User: The target is a DUF4123 domain-containing protein from Chitinophagaceae.

Target sequence: MLYDTALNGLYTLNLLQKAYTVNHSLFKGTKDEHLFDVAPYLFSIDDRFFYNLNDPHVSLQAIVAVETELADKDLLVHFQQFIYQQNNNKQYYYRFWDARVLVRFLTGSTYEQITPIFDEIKSFYIPDIDRLSVKRYSLNRGKLQTGELPLDKLFFLGNDLQEIQTATEVIKQQKKERTFFK

Starting binder: MYFALLKDYDGGYSVGVADSSDDEEEMRRVAKEQLEEYPDYDRALAKVSLKNGLLEVEILEEFKRKR

Co-folded model of the target and the binder:
Amino acid sequence: MLYDTALNGLYTLNLLQKAYTVNHSLFKGTKDEHLFDVAPYLFSIDDRFFYNLNDPHVSLQAIVAVETELADKDLLVHFQQFIYQQNNNKQYYYRFWDARVLVRFLTGSTYEQITPIFDEIKSFYIPDIDRLSVKRYSLNRGKLQTGELPLDKLFFLGNDLQEIQTATEVIKQQKKERTFFK
Amino acid sequence: MYFALLKDYDGGYSVGVADSSDDEEEMRRVAKEQLEEYPDYDRALAKVSLKNGLLEVEILEEFKRKR
Repeated sequence: MLYDTALNGLYTLNLLQKAYTVNHSLFKGTKDEHLFDVAPYLFSIDDRFFYNLNDPHVSLQAIVAVETELADKDLLVHFQQFIYQQNNNKQYYYRFWDARVLVRFLTGSTYEQITPIFDEIKSFYIPDIDRLSVKRYSLNRGKLQTGELPLDKLFFLGNDLQEIQTATEVIKQQKKERTFFK
Repeated sequence: MYFALLKDYDGGYSVGVADSSDDEEEMRRVAKEQLEEYPDYDRALAKVSLKNGLLEVEILEEFKRKR
């Protein structure tokens, strides 16, 4: 899972790091490594994700879940290829870890243009917590395929929608959150 | 795609949640309106695409903040 600290803040980051000890700043080993308080993070998460984040101060805007058989460190190296662009002495940041940005480029680009970020990634999943749903993006037979699933299907482990709904009601009480709307 | 970019404190542009569309003139107006609303930062109209999975950015017009 990709988490945007600059968008969601440090409170939720600290909860995620306590629950999921396998995590990496996307800026690890880069020129921005020192920016740990605004860096995007890659988390290795599980089917207890919404249960472990059952807290009224949690913020989970624009998160991106990733289905891959890559190990966490190999997935980190894969994503680090795309962070930085420099063109004509100007620097550009590709914020693909923000679901709004990622979806914009996945849907607004050609198959050939999006193939490199997929690589060994089977799917990107964009949760919509308010609708208890998730949008799935995958490459198949030369095109981008999209689908919508119930949120409990994200982990394929049979979590009850009532448990997920209970956990997400705490998150919704933060009163700011609609960022996963399409 | 055309984007209304914000220049950050380090002098770079971020292709974040910036507004975008397929209409160049719409995005030129958006960049100017954003500068008027939040005048502390320079803005740019850019054409943005992906090449080999990487951003390819062409700055079409820059809008300087007033000092």

Expert: All structures and outcomes here are computed predictions, not measurements.

User: Do alanine in place of the binder's Ser14 and aspartate in place of Glu62 leave affinity intact?

Expert: No, predicted affinity drops, so the starting binder remains the working design. Ser14 only grazes the target's Tyr93 and Arg95, while Glu62 forms a salt bridge with its Lys90. A shorter aspartate might not reach, but the candidate has no reliable pose to show which change matters.

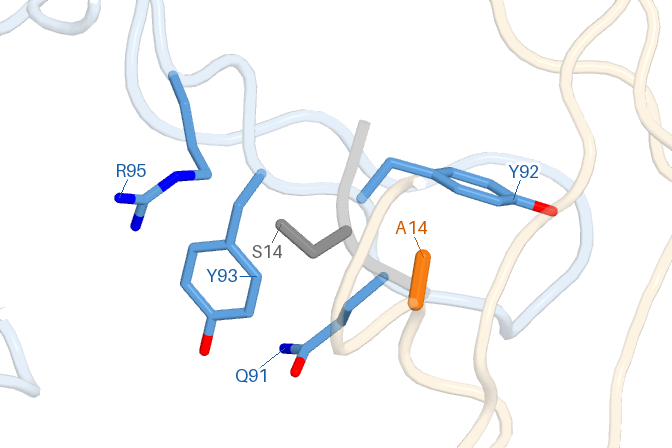
Alanine in place of Ser14, overlaid on the earlier pose near target Tyr93 and Arg95, with the old side chain gray, the new orange and the target blue. Each close-up shows one of several predicted models, with close polar atoms joined by dashes; only those that persist from model to model count as bonds in the text.

User: Summarise the binding consequence of serine in place of Gly12, isoleucine in place of Gly16 and aspartate in place of Ser20.

Expert: Enhanced predicted binding, making this the working design. Both glycines had little contact. Now Ser12 hydrogen-bonds to the target's Gln91, and Ile16 rests against its Phe180. Asp20 turns a hydrogen bond with the target's positively charged Arg104 into a salt bridge, and binder Asp22 adds another. Any of the changes could contribute.

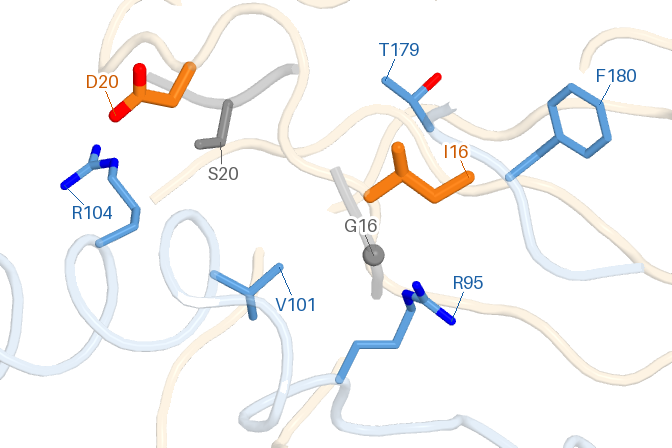
Isoleucine in place of Gly16 and aspartate in place of Ser20, with target Arg104 and Phe180.

User: Do alanine in place of Val17 and tyrosine in place of Gln34 make the binder stick better?

Expert: Yes, modelled binding improves, and both carry forward. Loop residue 17 trades the target's Val101 for its Arg100, while helix residue 34 has no lasting contact either way. Binder Tyr38 gains target Thr179, and Ile16 leaves target Phe180. These shifts offer no clear explanation.

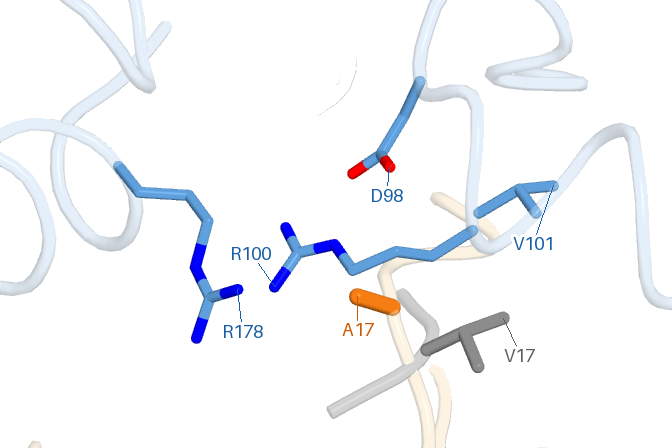
Alanine in place of Val17, with target Arg100 and Val101.

User: Suppose leucine in place of Asp8 were introduced. What would happen to binding?

Expert: It would probably weaken sharply, so Asp8 stays. The candidate has no trustworthy pose, yet this first-strand aspartate makes no stable target contact, so the contacts don't explain the loss.

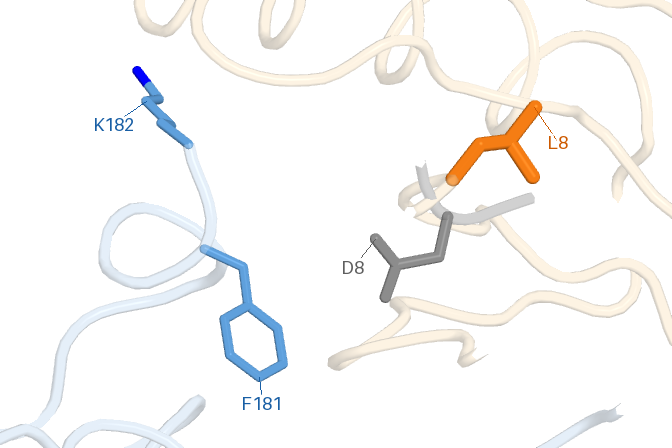
Leucine in place of Asp8, with target Phe181 and Lys182.

User: Does glutamate in place of Tyr13 leave affinity intact?

Expert: No, computed affinity falls, and Tyr13 stays. In the binder's second strand, it lies against the target's Tyr92 and forms backbone hydrogen bonds with its Gln91 and Tyr93. Glutamate still touches Tyr92, but the pose shifts, losing those bonds and binder Asp10's salt bridge to target Lys31. The ring may help hold the strands together.

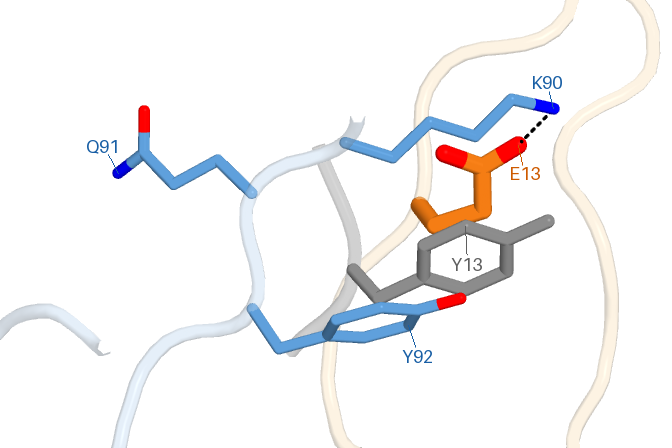
Glutamate in place of Tyr13, with target Lys90, Gln91 and Tyr92.

User: Summarise the effect of aspartate in place of Val15, tyrosine in place of Arg43 and phenylalanine in place of Leu50.

Expert: Greatly reduced predicted binding, with no dependable pose, so none is kept. Arg43 has no regular target contact, but Val15 and Leu50 both press on the target's Phe105, and Val15's backbone pairs with its Tyr93. Burying a charge there or crowding position 50 could be costly, though neither is isolated.

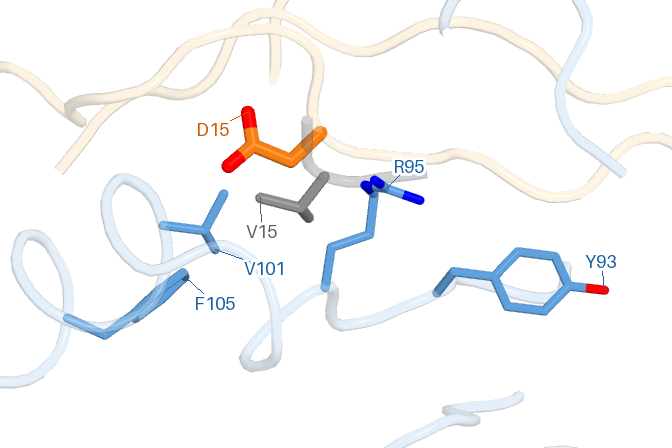
Aspartate in place of Val15, overlaid on the earlier pose, with target Tyr93 and Phe105.

User: Do isoleucine in place of Ser14 and glycine in place of Ile16 tighten binding?

Expert: Yes, predicted binding improves, and this becomes the working design. Ile14 packs against the target's Tyr93 and Arg95, which serine only brushed, while Gly16 gives up contact with target Phe181. New backbone hydrogen bonds join binder Val15, Gly53 and Leu55 to target Arg95, Gln113 and Gln85, respectively. Isoleucine suits strands and may firm up the pairing, though glycine could also help.

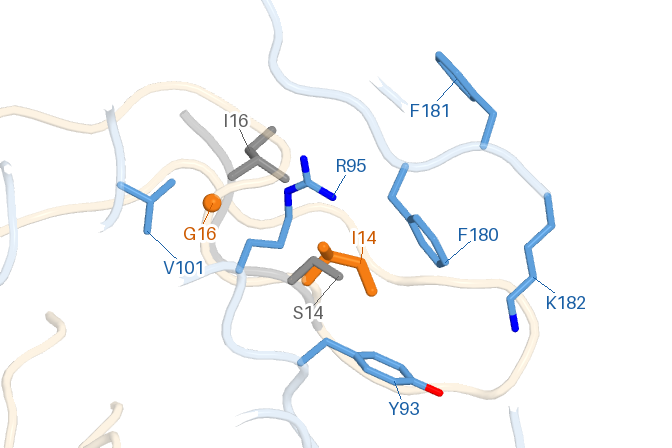
Isoleucine in place of Ser14 and glycine in place of Ile16, with target Tyr93, Arg95 and Phe181.

User: Suppose the binder had tyrosine in place of Ala17 and asparagine in place of Leu50. What would happen?

Expert: Binding would probably be much weaker, and both are dropped. No reliable pose emerges. Ala17 only skims the target, whereas third-strand Leu50 nestles against its Tyr94, Phe105 and Gln113. Polar asparagine may suit that largely hydrophobic patch poorly, or tyrosine may crowd the loop.

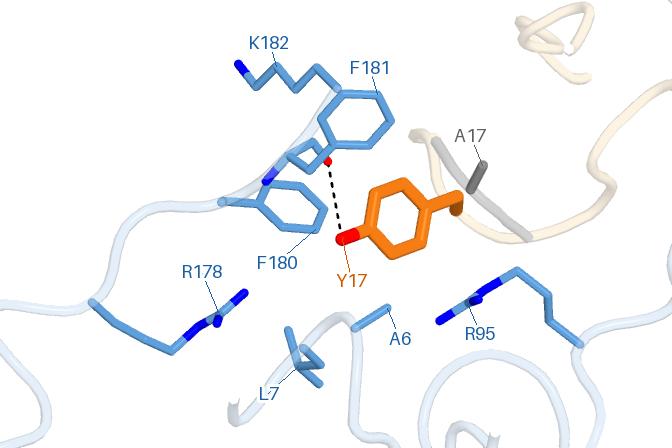
Tyrosine in place of Ala17, with target Arg95, Arg178 and Phe180.

User: Do tyrosine in place of Ile14, serine in place of Tyr34 and asparagine in place of Leu50 preserve affinity?

Expert: No, predicted affinity plunges, and the working design stands. Ile14 covers the target's Tyr93 and Arg95, while Tyr34 has no persistent contact. Both candidates with Asn50 lack a convincing pose, which casts suspicion on it without clearing the other changes.

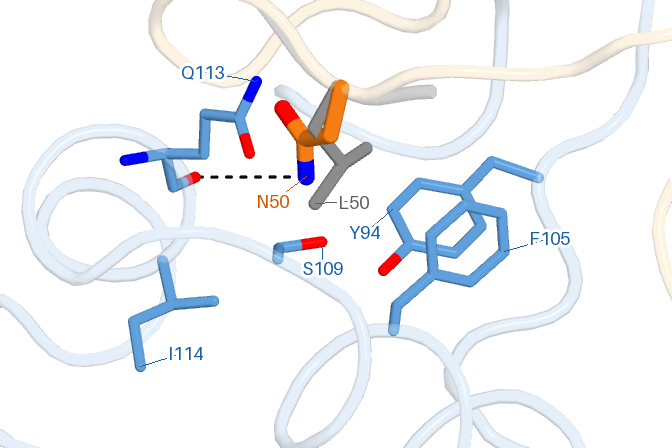
Asparagine in place of Leu50, with target Tyr94, Phe105 and Gln113.

User: Summarise what phenylalanine in place of Leu55 does to binding.

Expert: Reduced binding is predicted, so Leu55 stays. This fourth-strand leucine fits against the target's Gln85, Tyr94 and Phe105. Phenylalanine also reaches target Tyr92, but loses a backbone hydrogen bond to Asn87, and binder Gly53 loses its bond to target Gln113. Leucine's shape seems to fit better despite touching less.

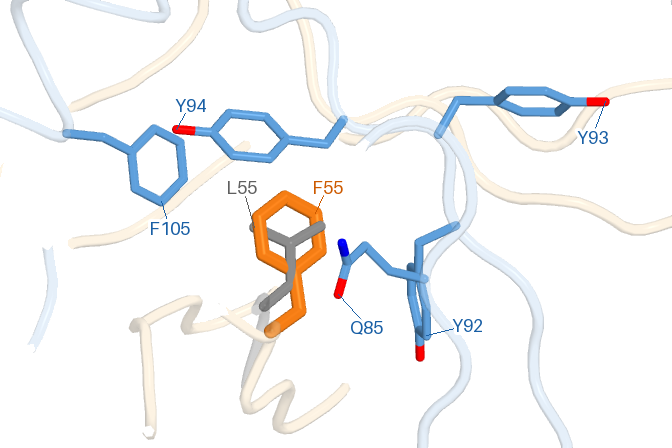
Phenylalanine in place of Leu55, with target Gln85, Tyr92, Tyr94 and Phe105.

User: Do isoleucine in place of Tyr13 and tryptophan in place of Val15 make the binder hold more firmly?

Expert: No, modelled binding is far worse, and neither is kept. The original residues pair with the target's strand from Gln91 to Arg95, and both touch its Tyr92. With no credible new pose, poor fit at either position is only an inference.

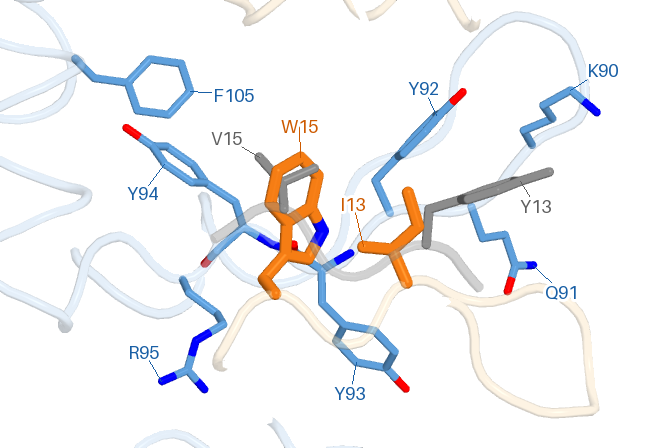
Isoleucine in place of Tyr13 and tryptophan in place of Val15, overlaid on the earlier pose, with target Tyr92 and Phe105.

User: Suppose methionine in place of Asn52 were introduced. How would binding respond?

Expert: Probably little change, and Asn52 stays. Either side chain on this loop just grazes the target's Pro116, so extra hydrophobicity apparently finds little to cover.

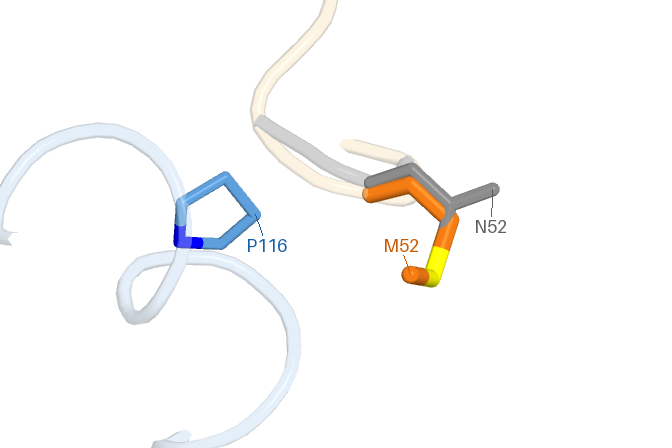
Methionine in place of Asn52, with target Pro116.

User: Does tryptophan in place of Arg43 leave affinity intact?

Expert: No, predicted affinity actually increases, and Trp43 joins the working design. Arginine at this third-strand position had no lasting target contact. Tryptophan's broad ring meets the target's Phe180, as binder Tyr34 and Tyr38 now do too. This aromatic cluster plausibly explains the gain.

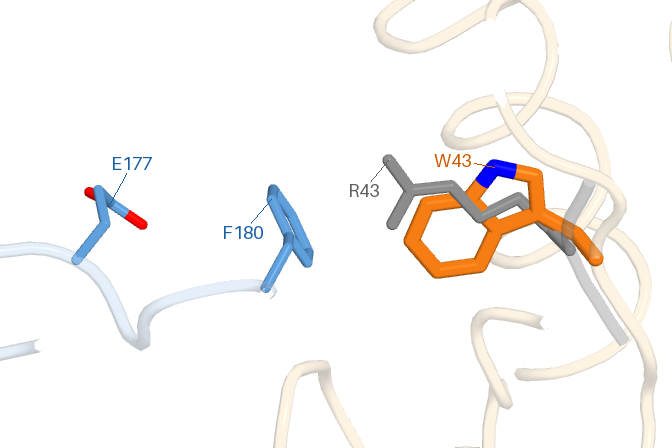
Tryptophan in place of Arg43, with target Glu177 and Phe180.

User: Summarise the consequence of isoleucine in place of both Val15 and Leu55.

Expert: Sharply reduced computed binding, so both are discarded. Ile15 keeps its backbone bonds and adds packing on the target's Tyr92, Tyr93 and Tyr94. Ile55 loses its hydrogen bond to target Gln85, and binder Leu54 leaves target Phe82. Such modest shifts hardly explain so large a drop, though the area around target Phe105 may be sensitive to shape.

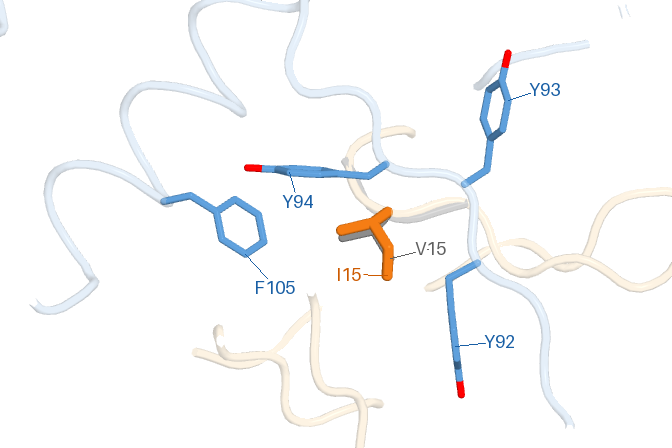
Isoleucine in place of Val15, with target Tyr92, Tyr93, Tyr94 and Phe105.

User: Do arginine in place of Tyr13 and isoleucine in place of Leu54 improve the binder's grip?

Expert: No, predicted binding is much worse, with no settled pose, and the working design stands. Tyr13 lies against the target's Lys90 and Tyr92, and Leu54 against its Phe82 and Gln85. Losing the ring or altering leucine's branching could each disturb the packing.

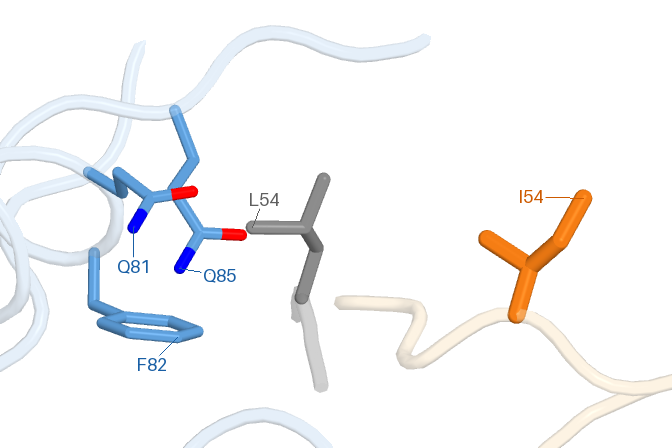
Isoleucine in place of Leu54, overlaid on the earlier pose, with target Gln81, Phe82 and Gln85.

User: Suppose the binder had tyrosine in place of both Phe3 and Ser12, and leucine in place of Tyr38. What then?

Expert: Binding would probably weaken, so none carries forward. Tyr3 still touches the target's Phe105, and Tyr12 keeps the hydrogen bond to its Gln91 while touching more neighbours. However, Leu38 trades target Phe180 for Phe181, and binder Met1 leaves target Arg104 and Phe105. Those losses may outweigh the gains.

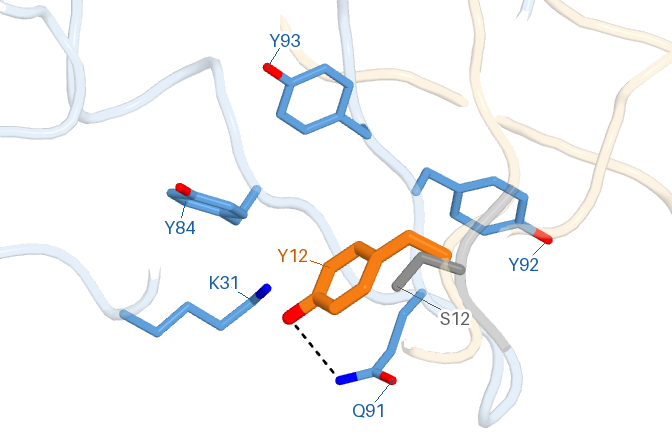
Tyrosine in place of Ser12, with target Lys31, Tyr84, Gln91, Tyr92 and Tyr93.

User: Is affinity intact with leucine in place of Tyr13, tryptophan in place of Tyr34 and asparagine in place of Ser49?

Expert: No, predicted affinity drops, and these are set aside. Leu13 keeps the backbone pairing but loses the target's Lys90, and Trp34 lacks tyrosine's contact with its Phe180. Position 49 loses only a faint touch on target Gln113. Either of the first two could be responsible.

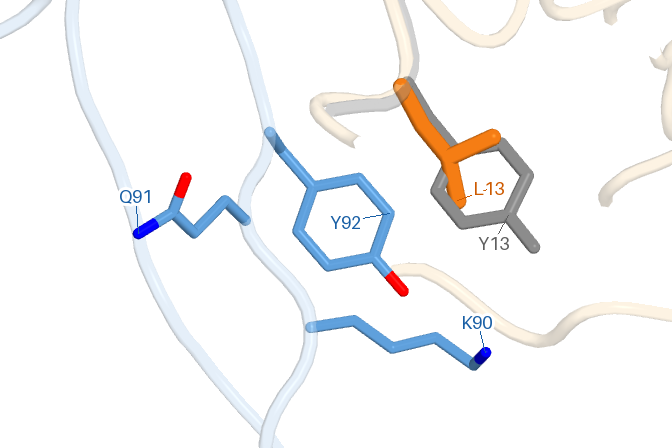
Leucine in place of Tyr13, with target Lys90, Gln91 and Tyr92.

User: Which design is best overall, and what does this target want?

Expert: The best is the working design with Trp43: MYFALLKDYDGSYIVGAADDSDDEEEMRRVAKEYLEEYPDYDWALAKVSLKNGLLEVEILEEFKRKR

It carries Ser12, Ile14, Ala17, Asp20, Tyr34 and Trp43, and is predicted to bind far better than the start, with a confidently modelled interface.

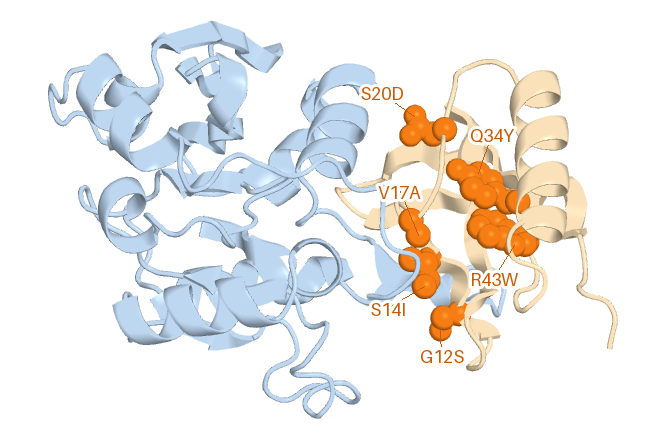
The final complex, with the target pale blue, the binder pale orange and side chains that differ from the start as orange spheres.

The predictions favor a binder strand paired with target Gln91 to Arg95, carrying polar Ser12, aromatic Tyr13 and branched, hydrophobic Ile14 and Val15. They favor leucines at binder positions 50, 54 and 55 against target Phe82, Tyr94 and Phe105. Aromatic Tyr34, Tyr38 and Trp43 surround target Phe180, while acidic Asp20 and Asp22 meet target Arg104.

They disfavor replacing the binder's Asp8, Tyr13 or Leu55. Every candidate changing Val15 or Leu50 also fares far worse, though always alongside other changes. Near target Phe105, it seems safest to avoid added charge, polarity or bulk.